The binder's intended or eventual footprint on mouse WD repeat-containing protein 54 (Wdr54) spans a short helix, several strands and the loops beside them. The binder is a nanobody, numbered sequentially along its chain rather than by an antibody scheme. All structures and binding effects here are computed predictions, not experimental findings.

Target sequence: MFRRERSIPLRSSAAALSNNLSVLQLPARDLTHFGVVHGPSAQLLSAAPEGVPLAQRQLHVKEGAGVSPPLITQVHWCVLPFRVLLVLTSHRGIQMYESDGSVMVYWHALDSGDASSVQAMFARGIAASVHFICVGTCSGRVLVFDIPAKGPNIVLSEELAGHQTPITDIATERAQGQDGVADMVTADDSGVLCVWRSGPEFTLLTRIPGFGVPCPSVQLWQGIVAAGYGNGQVRLYDASTGALHVQISAHARTISALDLAPEVGKLLSAAEDTFVHIWKLNRNPESGSIEVEHCHGECISDTQVCGARFCDPLGSSFAVTGYDLAEILRFGTV

Starting nanobody: EVQLLESGGGEVQPGGSLRLSCAASGFTFSSYEISWYRQAPGKQREWVSTIRSGGSTNYAESVKGRFTISRDNAKNTLYLQMSSLRAEDTAVYYCAAYSDYWSLSYDYWGQGTLVTVKP

Computed backbone of the complex, before any changes:
Amino acid sequence: MFRRERSIPLRSSAAALSNNLSVLQLPARDLTHFGVVHGPSAQLLSAAPEGVPLAQRQLHVKEGAGVSPPLITQVHWCVLPFRVLLVLTSHRGIQMYESDGSVMVYWHALDSGDASSVQAMFARGIAASVHFICVGTCSGRVLVFDIPAKGPNIVLSEELAGHQTPITDIATERAQGQDGVADMVTADDSGVLCVWRSGPEFTLLTRIPGFGVPCPSVQLWQGIVAAGYGNGQVRLYDASTGALHVQISAHARTISALDLAPEVGKLLSAAEDTFVHIWKLNRNPESGSIEVEHCHGECISDTQVCGARFCDPLGSSFAVTGYDLAEILRFGTV
Amino acid sequence: EVQLLESGGGEVQPGGSLRLSCAASGFTFSSYEISWYRQAPGKQREWVSTIRSGGSTNYAESVKGRFTISRDNAKNTLYLQMSSLRAEDTAVYYCAAYSDYWSLSYDYWGQGTLVTVKP
């Protein structure tokens, strides 16, 4: 049973963006880092389980980098086998930082300065896949950066073509997989999903066609693609075949966040309908079919949810951001 | 030279008590957050308790109510008072320190002190 806990104050309210809460769980230190976007800035916070903010920092869109508005779309901690980088995407490009946000180690510009041919240049969608960081773009291309174990010698090594509309979200397999190989799902504004396998070159495994509705948020766990759609549906697909196994009318409005607690197979969905739901995912061991059980529903009064994340690998606590809300709401089990 | 040196470990009967100490030198102890960790044989290291530079404390659920962390900044020493000890508390206990909440790793670790709770 979840109950409301102490909120964490924000300097600026959360912007109305899907997936507008990023979390780095540090269970060995009993800490959680939070990232929340407001316009040209991202606020980083470090907090203990009691919700007392212990430290904060702000990041900003790089100055003088093109003609696009200096608006951030996402911030995300990319956990690689040998380092952790904090990645910030915006209408101007991609900024990568050391994990504490103190030092920018890489910059990739998307704004070429040619305003005549570009509608809204932006990056959106961030995930780590083995030693790669993958970032979506408004064209539907996914940029793959090869990340060295040390230093700033980051290289754009590949561009993935699988989408024709802006990338909304990227997620990497949350379950333990084979060493050196990780599957990844990408989603776009048309609801198309692509499943990729990392390697010397990324390989497209599965394409799942859209059905006329955007897919703002995705997760991948034990070969299950969980997709949250603009019509409030959660859909569960087999990642290897693309087959739809489960369709849930989970929310009355756009799903703005999905997250997963990988040690227990719990999926969190959150939406503009002011609800957060927690689901338990399983595969039937005999048939292999994907099954789902509803575990918890939480109404966040008068708050359009724009971000929601578990704060621990067991799914015992979660945090929520809402449009124009100047705090991170927190919920935990007794 | 920075050093963290744990002491006070030993064998104890179930339900007994021990007090662990961690003596620190070579840095400004009062500015650091200091934690106790423990590692049972064959297990991953787990967090036990933290005391922050401002004096606030926190505990893992498994030890809450039984263990008390404290610090003496004048003596540069961290303490862990353990009571109502159980067999599952058997582990090597480490102290660790860091000055920046953003860091992904502790700046300093001790070498550990063994606590054995007899079955």
């Amino acid at each position: 049973m979840f109950r409301r806990e102490r909120s964490i104050p924000l300097r600026s309210s959360a912007a109305a963006l899907s997936n507008n809460l990023s979390v780095l769980q540090l269970p060995a230190r009993d800490l959680t880092h939070f990232g929340v976007v407001h316009g040209p800035s991202a606020q980083l916070l470090s907090a203990a389980p009691e919700g007392v903010p212990l430290a904060q920092r702000q990041l900003h869109v790089k100055e003088g980098a093109g003609v696009s508005p200096p608006l951030i779309t996402q911030v995300h901690w990319c956990v690689l086998p040998f380092r952790v980088l904090l990645v910030l995407t915006s209408h101007r490009g991609i900024q990568m930082y050391e994990s504490d946000g103190s030092v920018m180690v890489y910059w990739h510009a998307l704004d070429s300065g040619d305003a005549s041919s570009v509608q809204a240049m932006f990056a959106r969608g961030i995930a780590a896949s083995v030693h790669f960081i993958c970032v979506g773009t408004c064209s539907g291309r996914v940029l793959v950066f090869d990340i060295p174990a040390k230093g700033p010698n980051i290289v754009l090594s590949e561009e993935l073509a699988g989408h024709q509309t802006p990338i909304t979200d990227i997620a990497t397999e949350r379950a333990q997989g084979q060493d050196g190989v990780a599957d990844m799902v990408t989603a776009d504004d048309s609801g198309v999903l692509c499943v990729w396998r990392s390697g010397p070159e990324f390989t497209l495994l599965t394409r799942i066609p859209g059905f006329g509705v955007p897919c703002p948020s995705v997760q991948l766990w034990q070969g299950i693609v969980a997709a949250g759609y603009g019509n409030g549906q959660v859909r569960l697909y087999d990642a290897s075949t693309g087959a739809l196994h489960v369709q849930i009318s989970a929310h009355a409005r756009t799903i703005s966040a999905l997250d997963l607690a990988p040690e227990v197979g719990k999926l969190l969905s959150a939406a503009e309908d002011t609800f957060v739901h927690i689901w338990k995912l399983n595969r039937n061991p005999e048939s292999g079919s994907i099954e789902v059980e509803h575990c918890h529903g939480e109404c966040i009064s008068d708050t359009q949810v724009c971000g929601a994340r578990f704060c621990d690998p067991l799914g015992s606590s979660f945090a929520v951001t809402g449009y124009d809300l100047a705090e991170i709401l927190r919920f935990g089990t007794v | 030279e920075v050093q963290l040196l744990e002491s006070g470990g030993g064998e104890v009967q179930p339900g007994g008590s021990l007090r662990l100490s961690c003596a620190a030198s070579g840095f400004t102890f009062s500015s650091y957050e200091i934690s106790w960790y423990r590692q049972a044989p064959g297990k991953q290291r787990e967090w036990v308790s933290t005391i922050r530079s401002g004096g606030s404390t926190n505990y893992a659920e498994s030890v809450k109510g039984r263990f008390t962390i404290s610090r003496d900044n004048a003596k540069n020493t961290l303490y862990l008072q353990m009571s109502s000890l159980r067999a599952e508390d058997t582990a090597v206990y480490y102290c660790a320190a860091y000055s920046d909440y953003w860091s992904l790793s502790y700046d300093y670790w001790g070498q550990g002190t063994l606590v054995t709770v007899k079955p």

Each mutant is made from the template, the best design so far, and compared with it. Residues belong to the nanobody unless marked as the target's. The first template is the starting nanobody, which has no reliable modelled pose.

## Mutant 1

Glu33Asp shortens an acid in CDR1, and Ser56Arg adds a positive charge to CDR2. Without a pose, neither old residue has assignable contacts. This mutant is predicted to bind as poorly as the template. It also lacks a settled pose, and the edits are dropped.

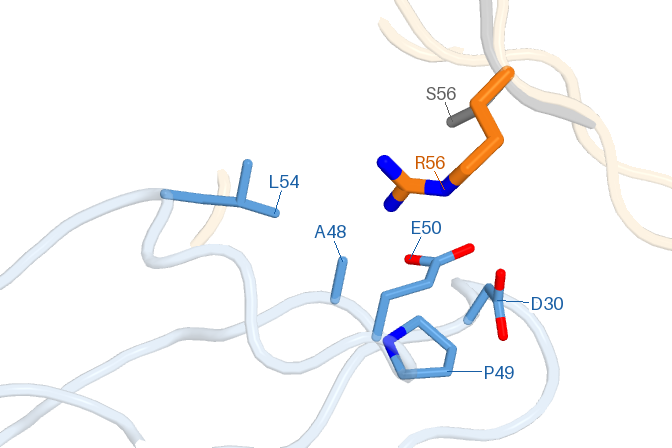
Ser56Arg near target Asp30, Glu50 and Leu54, with the old binder laid onto the new pose (old side chain gray, new orange, target residues blue). Throughout, dashed lines are the polar contacts of just the one model drawn; the discussion ignores those that don't recur across predictions.

## Mutant 2

Trp102His and Ser103Asp make CDR3 more polar at positions with no known partners. Against Wdr54, the modelled result is as weak a binder as the template. No dependable interface emerges, and neither edit is kept.

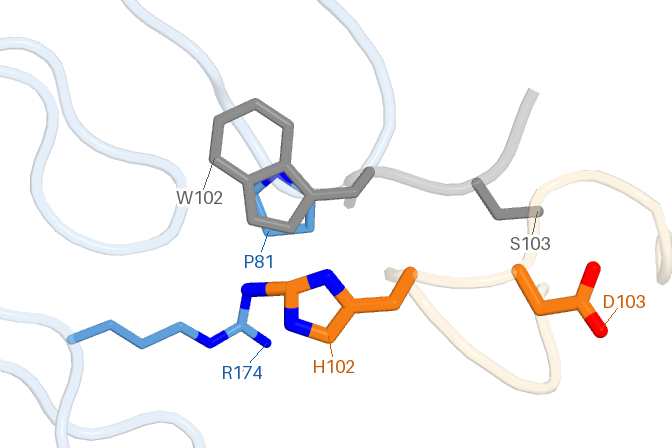
Trp102His and Ser103Asp near target Pro81 and Arg174, with the old binder overlaid on the new pose.

## Mutant 3

Ser56Lys in CDR2 joins Ala97Arg and Tyr106Thr in CDR3, again without prior contacts to consult. These edits are expected to leave the nanobody binding far more tightly, and all three enter the template.

A defined pose appears, with Lys56 forming salt bridges to target Asp30 and Glu50. Charge pairing plausibly helps, but arginine here did not rescue mutant 1. Arg97 and Thr106 make no steady contact, yet may shape CDR3.

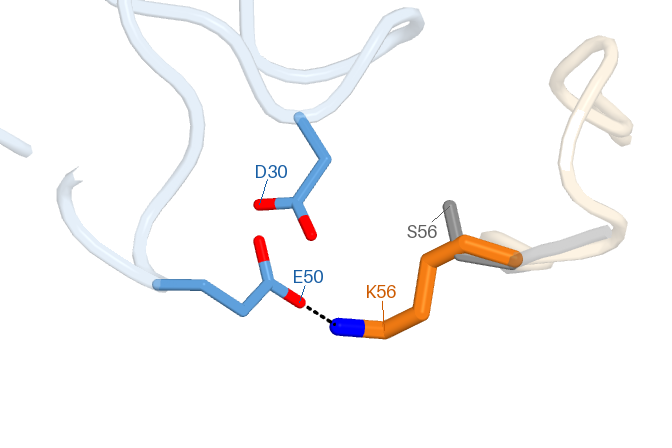
Ser56Lys near target Asp30 and Glu50, with the old binder overlaid on the new pose.

## Mutant 4

Glu33Asp and Tyr98Ser alter two partners of target Arg29: Glu33 forms a salt bridge with it, and Tyr98 lies against it. The mutant is predicted to bind far less tightly and is discarded. Its pose becomes uncertain, perhaps because a shorter acid and a missing ring together leave that arginine poorly held.

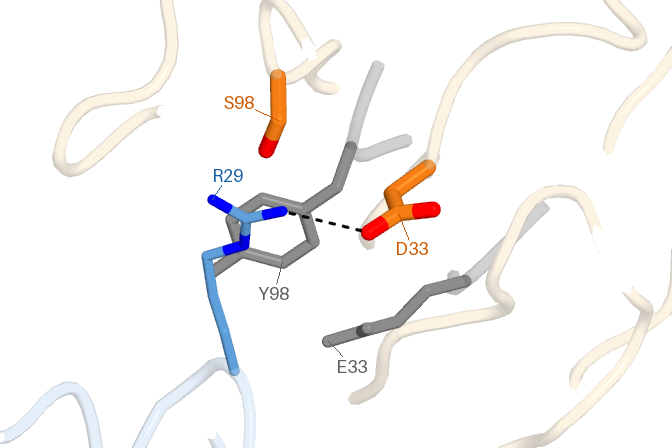
Glu33Asp and Tyr98Ser beside target Arg29.

## Mutant 5

Ala60Leu in the framework and Thr106Met in CDR3 enlarge residues with no steady target contact. The computed result is a worse binder, so the template stands.

Neither new side chain engages the target. Elsewhere, Asn58 gains a hydrogen bond to the backbone of target Ala28, while Arg52 loses its packing against target Leu31, and Leu104 against target Leu24. An indirect shift may explain the cost.

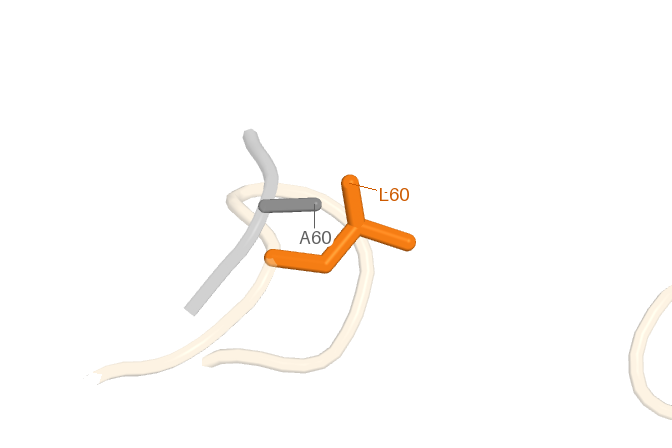
Ala60Leu, with no target residue close enough to draw.

## Mutant 6

Lys56Tyr replaces the partner of target Asp30 and Glu50, Tyr98His changes the ring against target Arg29, and Tyr108His alters a noncontacting position. The expected effect is far weaker binding, and the edits are dropped. No trustworthy pose remains, possibly because a charge pairing and a broad ring disappear together.

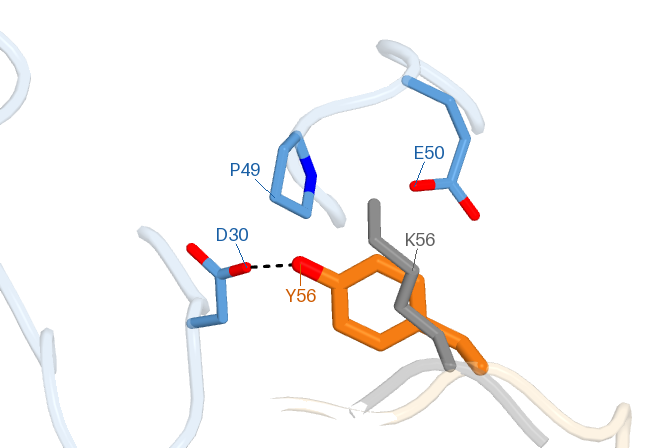
Lys56Tyr near target Asp30, Pro49 and Glu50.

## Mutant 7

Thr50His changes a CDR2 residue that hydrogen-bonds to the backbone of target Ala28. This mutant is predicted to bind more tightly and becomes the template.

His50 rests against target Arg29, and Arg52 takes over the salt bridge to target Glu50 from Lys56. Tyr101 replaces Arg52 against target Leu31, while Asn58 bonds to the backbone of target Ala28. The single edit earns the credit, probably through both ring packing and these rearrangements.

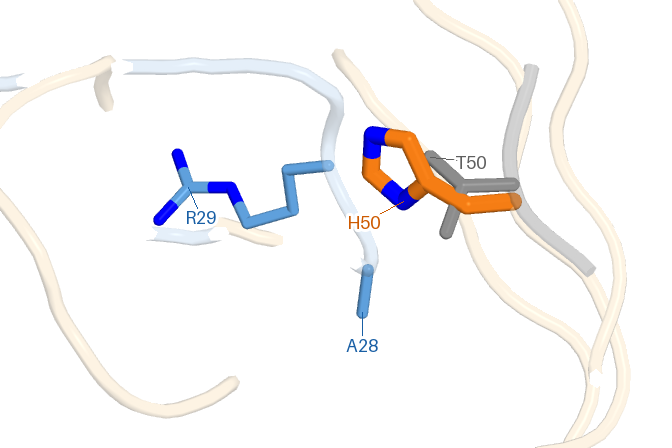
Thr50His beside target Ala28 and Arg29.

## Mutant 8

His50Thr removes the ring against target Arg29, Lys56Arg replaces a residue now only grazing target Glu50, and Ser99Pro changes one without steady contacts. In the model this is a worse binder, and it is set aside.

Thr50 regains its backbone bond. Arg56 bridges to target Asp30 and Glu50 and touches target Pro49, but Arg52 loses its salt bridge. Undoing His50 likely contributes to the loss, and proline may also constrain CDR3.

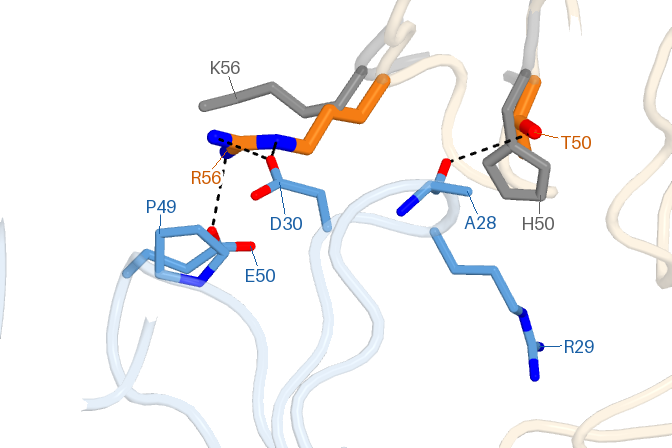
Lys56Arg and His50Thr with target Ala28, Arg29, Asp30, Pro49 and Glu50.

## Mutant 9

His50Asp, Ser103Asn and Leu104Phe come together. His50 and the backbone of Ser103 contact target Arg29, while Leu104 nestles among target Leu24, Leu26, Val84 and Ser99. The edits are expected to weaken binding greatly, and none is kept.

The pose is no longer reliable. Aspartate may be a poor substitute for ring packing despite its complementary charge, or phenylalanine may crowd the leucine's site.

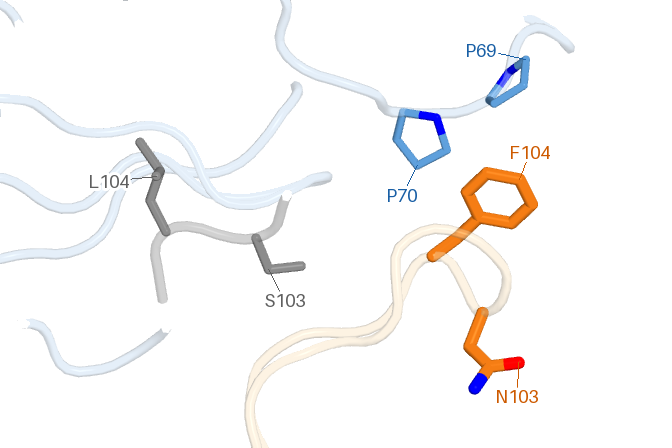
Leu104Phe and Ser103Asn near target Pro69 and Pro70, with the old binder overlaid on the new pose.

## Mutant 10

Lys56His replaces the lysine brushing target Glu50, and Tyr98Trp enlarges the ring against target Arg29. The mutant is predicted to bind more tightly, and both edits join the template.

His56 packs against and hydrogen-bonds to target Asp30, while Trp98 keeps the arginine contact. A closer fit at position 56 could explain the gain, although this pair does not separate the effects.

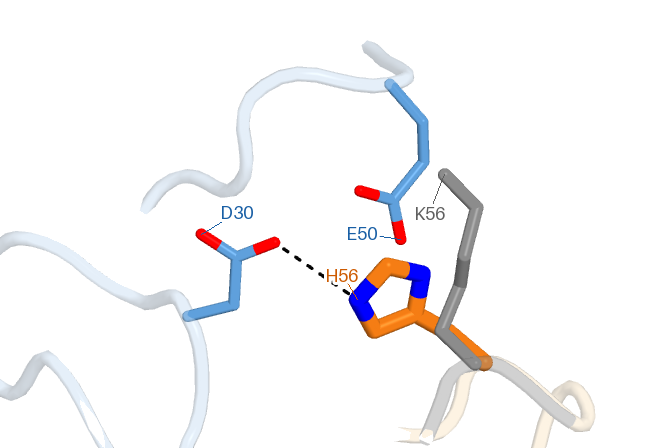
Lys56His near target Asp30 and Glu50.

## Mutant 11

Ser105Glu, Thr106Met and Tyr108Val change CDR3 residues without lasting target contacts. The modelled binder is about as good as the template, which stays. The new residues also make no steady contact, probably explaining the tolerance. That Met106 passes here hints that Ala60Leu was the burden in mutant 5.

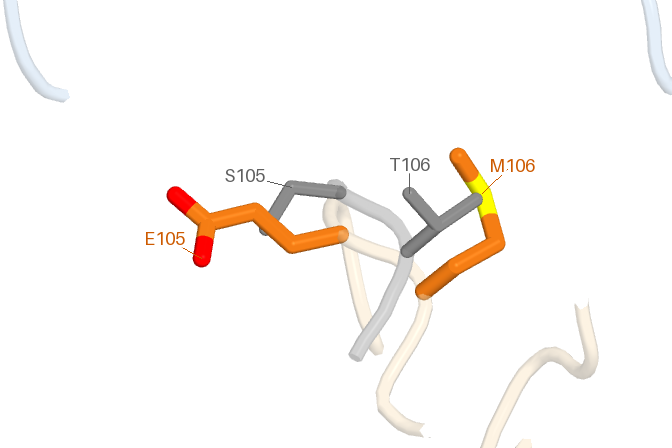
Ser105Glu and Thr106Met, with no target residue near enough to show.

## Mutant 12

Trp98Tyr and Ser103Ala alter residues that meet target Arg29 through ring and backbone respectively, while Thr106Leu alters a noncontacting one. Binding is expected to stay about as tight, and the template is unchanged.

Both arginine contacts survive, and Arg52 gains packing against target Leu31. Alanine likely suffices because a backbone hydrogen bond needs no serine hydroxyl.

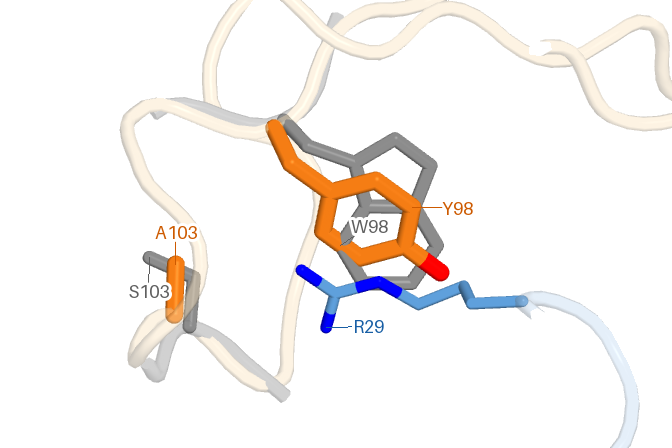
Trp98Tyr and Ser103Ala beside target Arg29.

## Mutant 13

Trp98Tyr and Thr106Leu recur with Ser103 intact; of the old residues, only Trp98 touches the target, at Arg29. This mutant is predicted to bind about as tightly as the template and is not adopted.

Tyr98 preserves the packing, His56 shifts from target Asp30 to target Glu50, and Asn58 settles against target Ala28. Either large ring seems adequate, suggesting that His56 supplies much of mutant 10's gain.

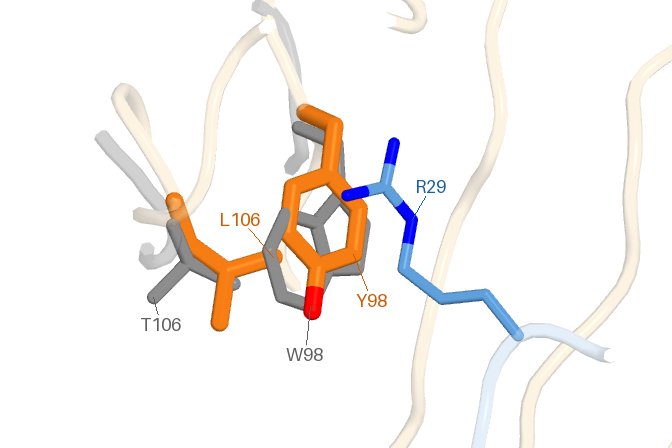
Trp98Tyr and Thr106Leu, shown with target Arg29.

## Mutant 14

His50Asp, Arg52Asn and His56Asn remodel CDR2. His50 contacts target Arg29 and His56 target Asp30, while Arg52 bonds to both those target backbones and pairs with target Glu50. The computed result is a far worse binder, and the edits are dropped. No clear pose survives, plausibly because shorter side chains and lost positive charge undo several contacts at once.

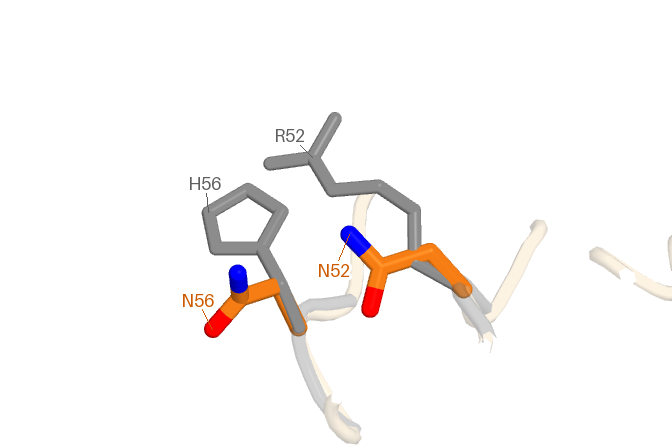
Arg52Asn and His56Asn, with the old binder overlaid on the new pose and no target residue close enough to draw.

## The design and its interface

The overall best is mutant 10, carrying Thr50His, Ser56His, Ala97Arg, Tyr98Trp and Tyr106Thr relative to the start. It is predicted to bind far better than the starting nanobody, with a confidently modelled interface.

Final sequence: EVQLLESGGGEVQPGGSLRLSCAASGFTFSSYEISWYRQAPGKQREWVSHIRSGGHTNYAESVKGRFTISRDNAKNTLYLQMSSLRAEDTAVYYCARWSDYWSLSTDYWGQGTLVTVKP

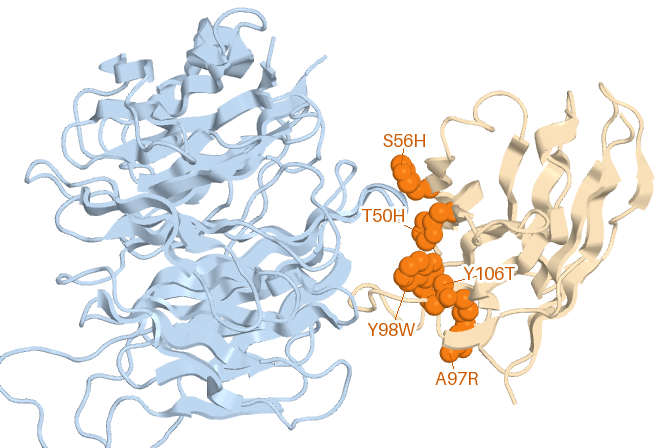
The whole final complex, with the target pale blue, the binder pale orange and side chains that differ from the start as orange spheres.

The predictions favor surrounding target Arg29 with glutamate at 33, histidine at 50, tyrosine or tryptophan at 98, and backbone hydrogen bonds from binder residues 100, 101 and 103. For the target's acidic Asp30 and Glu50, they favor Arg52 and His56. Trp47 and Asn58 add contacts to the target's short helix.

On the strands, the modelled interface relies on large, mostly hydrophobic side chains. Tyr101 covers target Leu31, Leu54 and Ala55, Trp102 spans a broad patch including target His33 and Leu44, and Leu104 meets target Leu24, Leu26 and Val84.

The predictions tolerate alanine at 103 and some variation at 105, 106 and 108. They disfavor combinations that shrink residues 33 and 98, put aspartate at 50, shorten Arg52, or enlarge Ala60 or Leu104, although none of those edits is tested alone.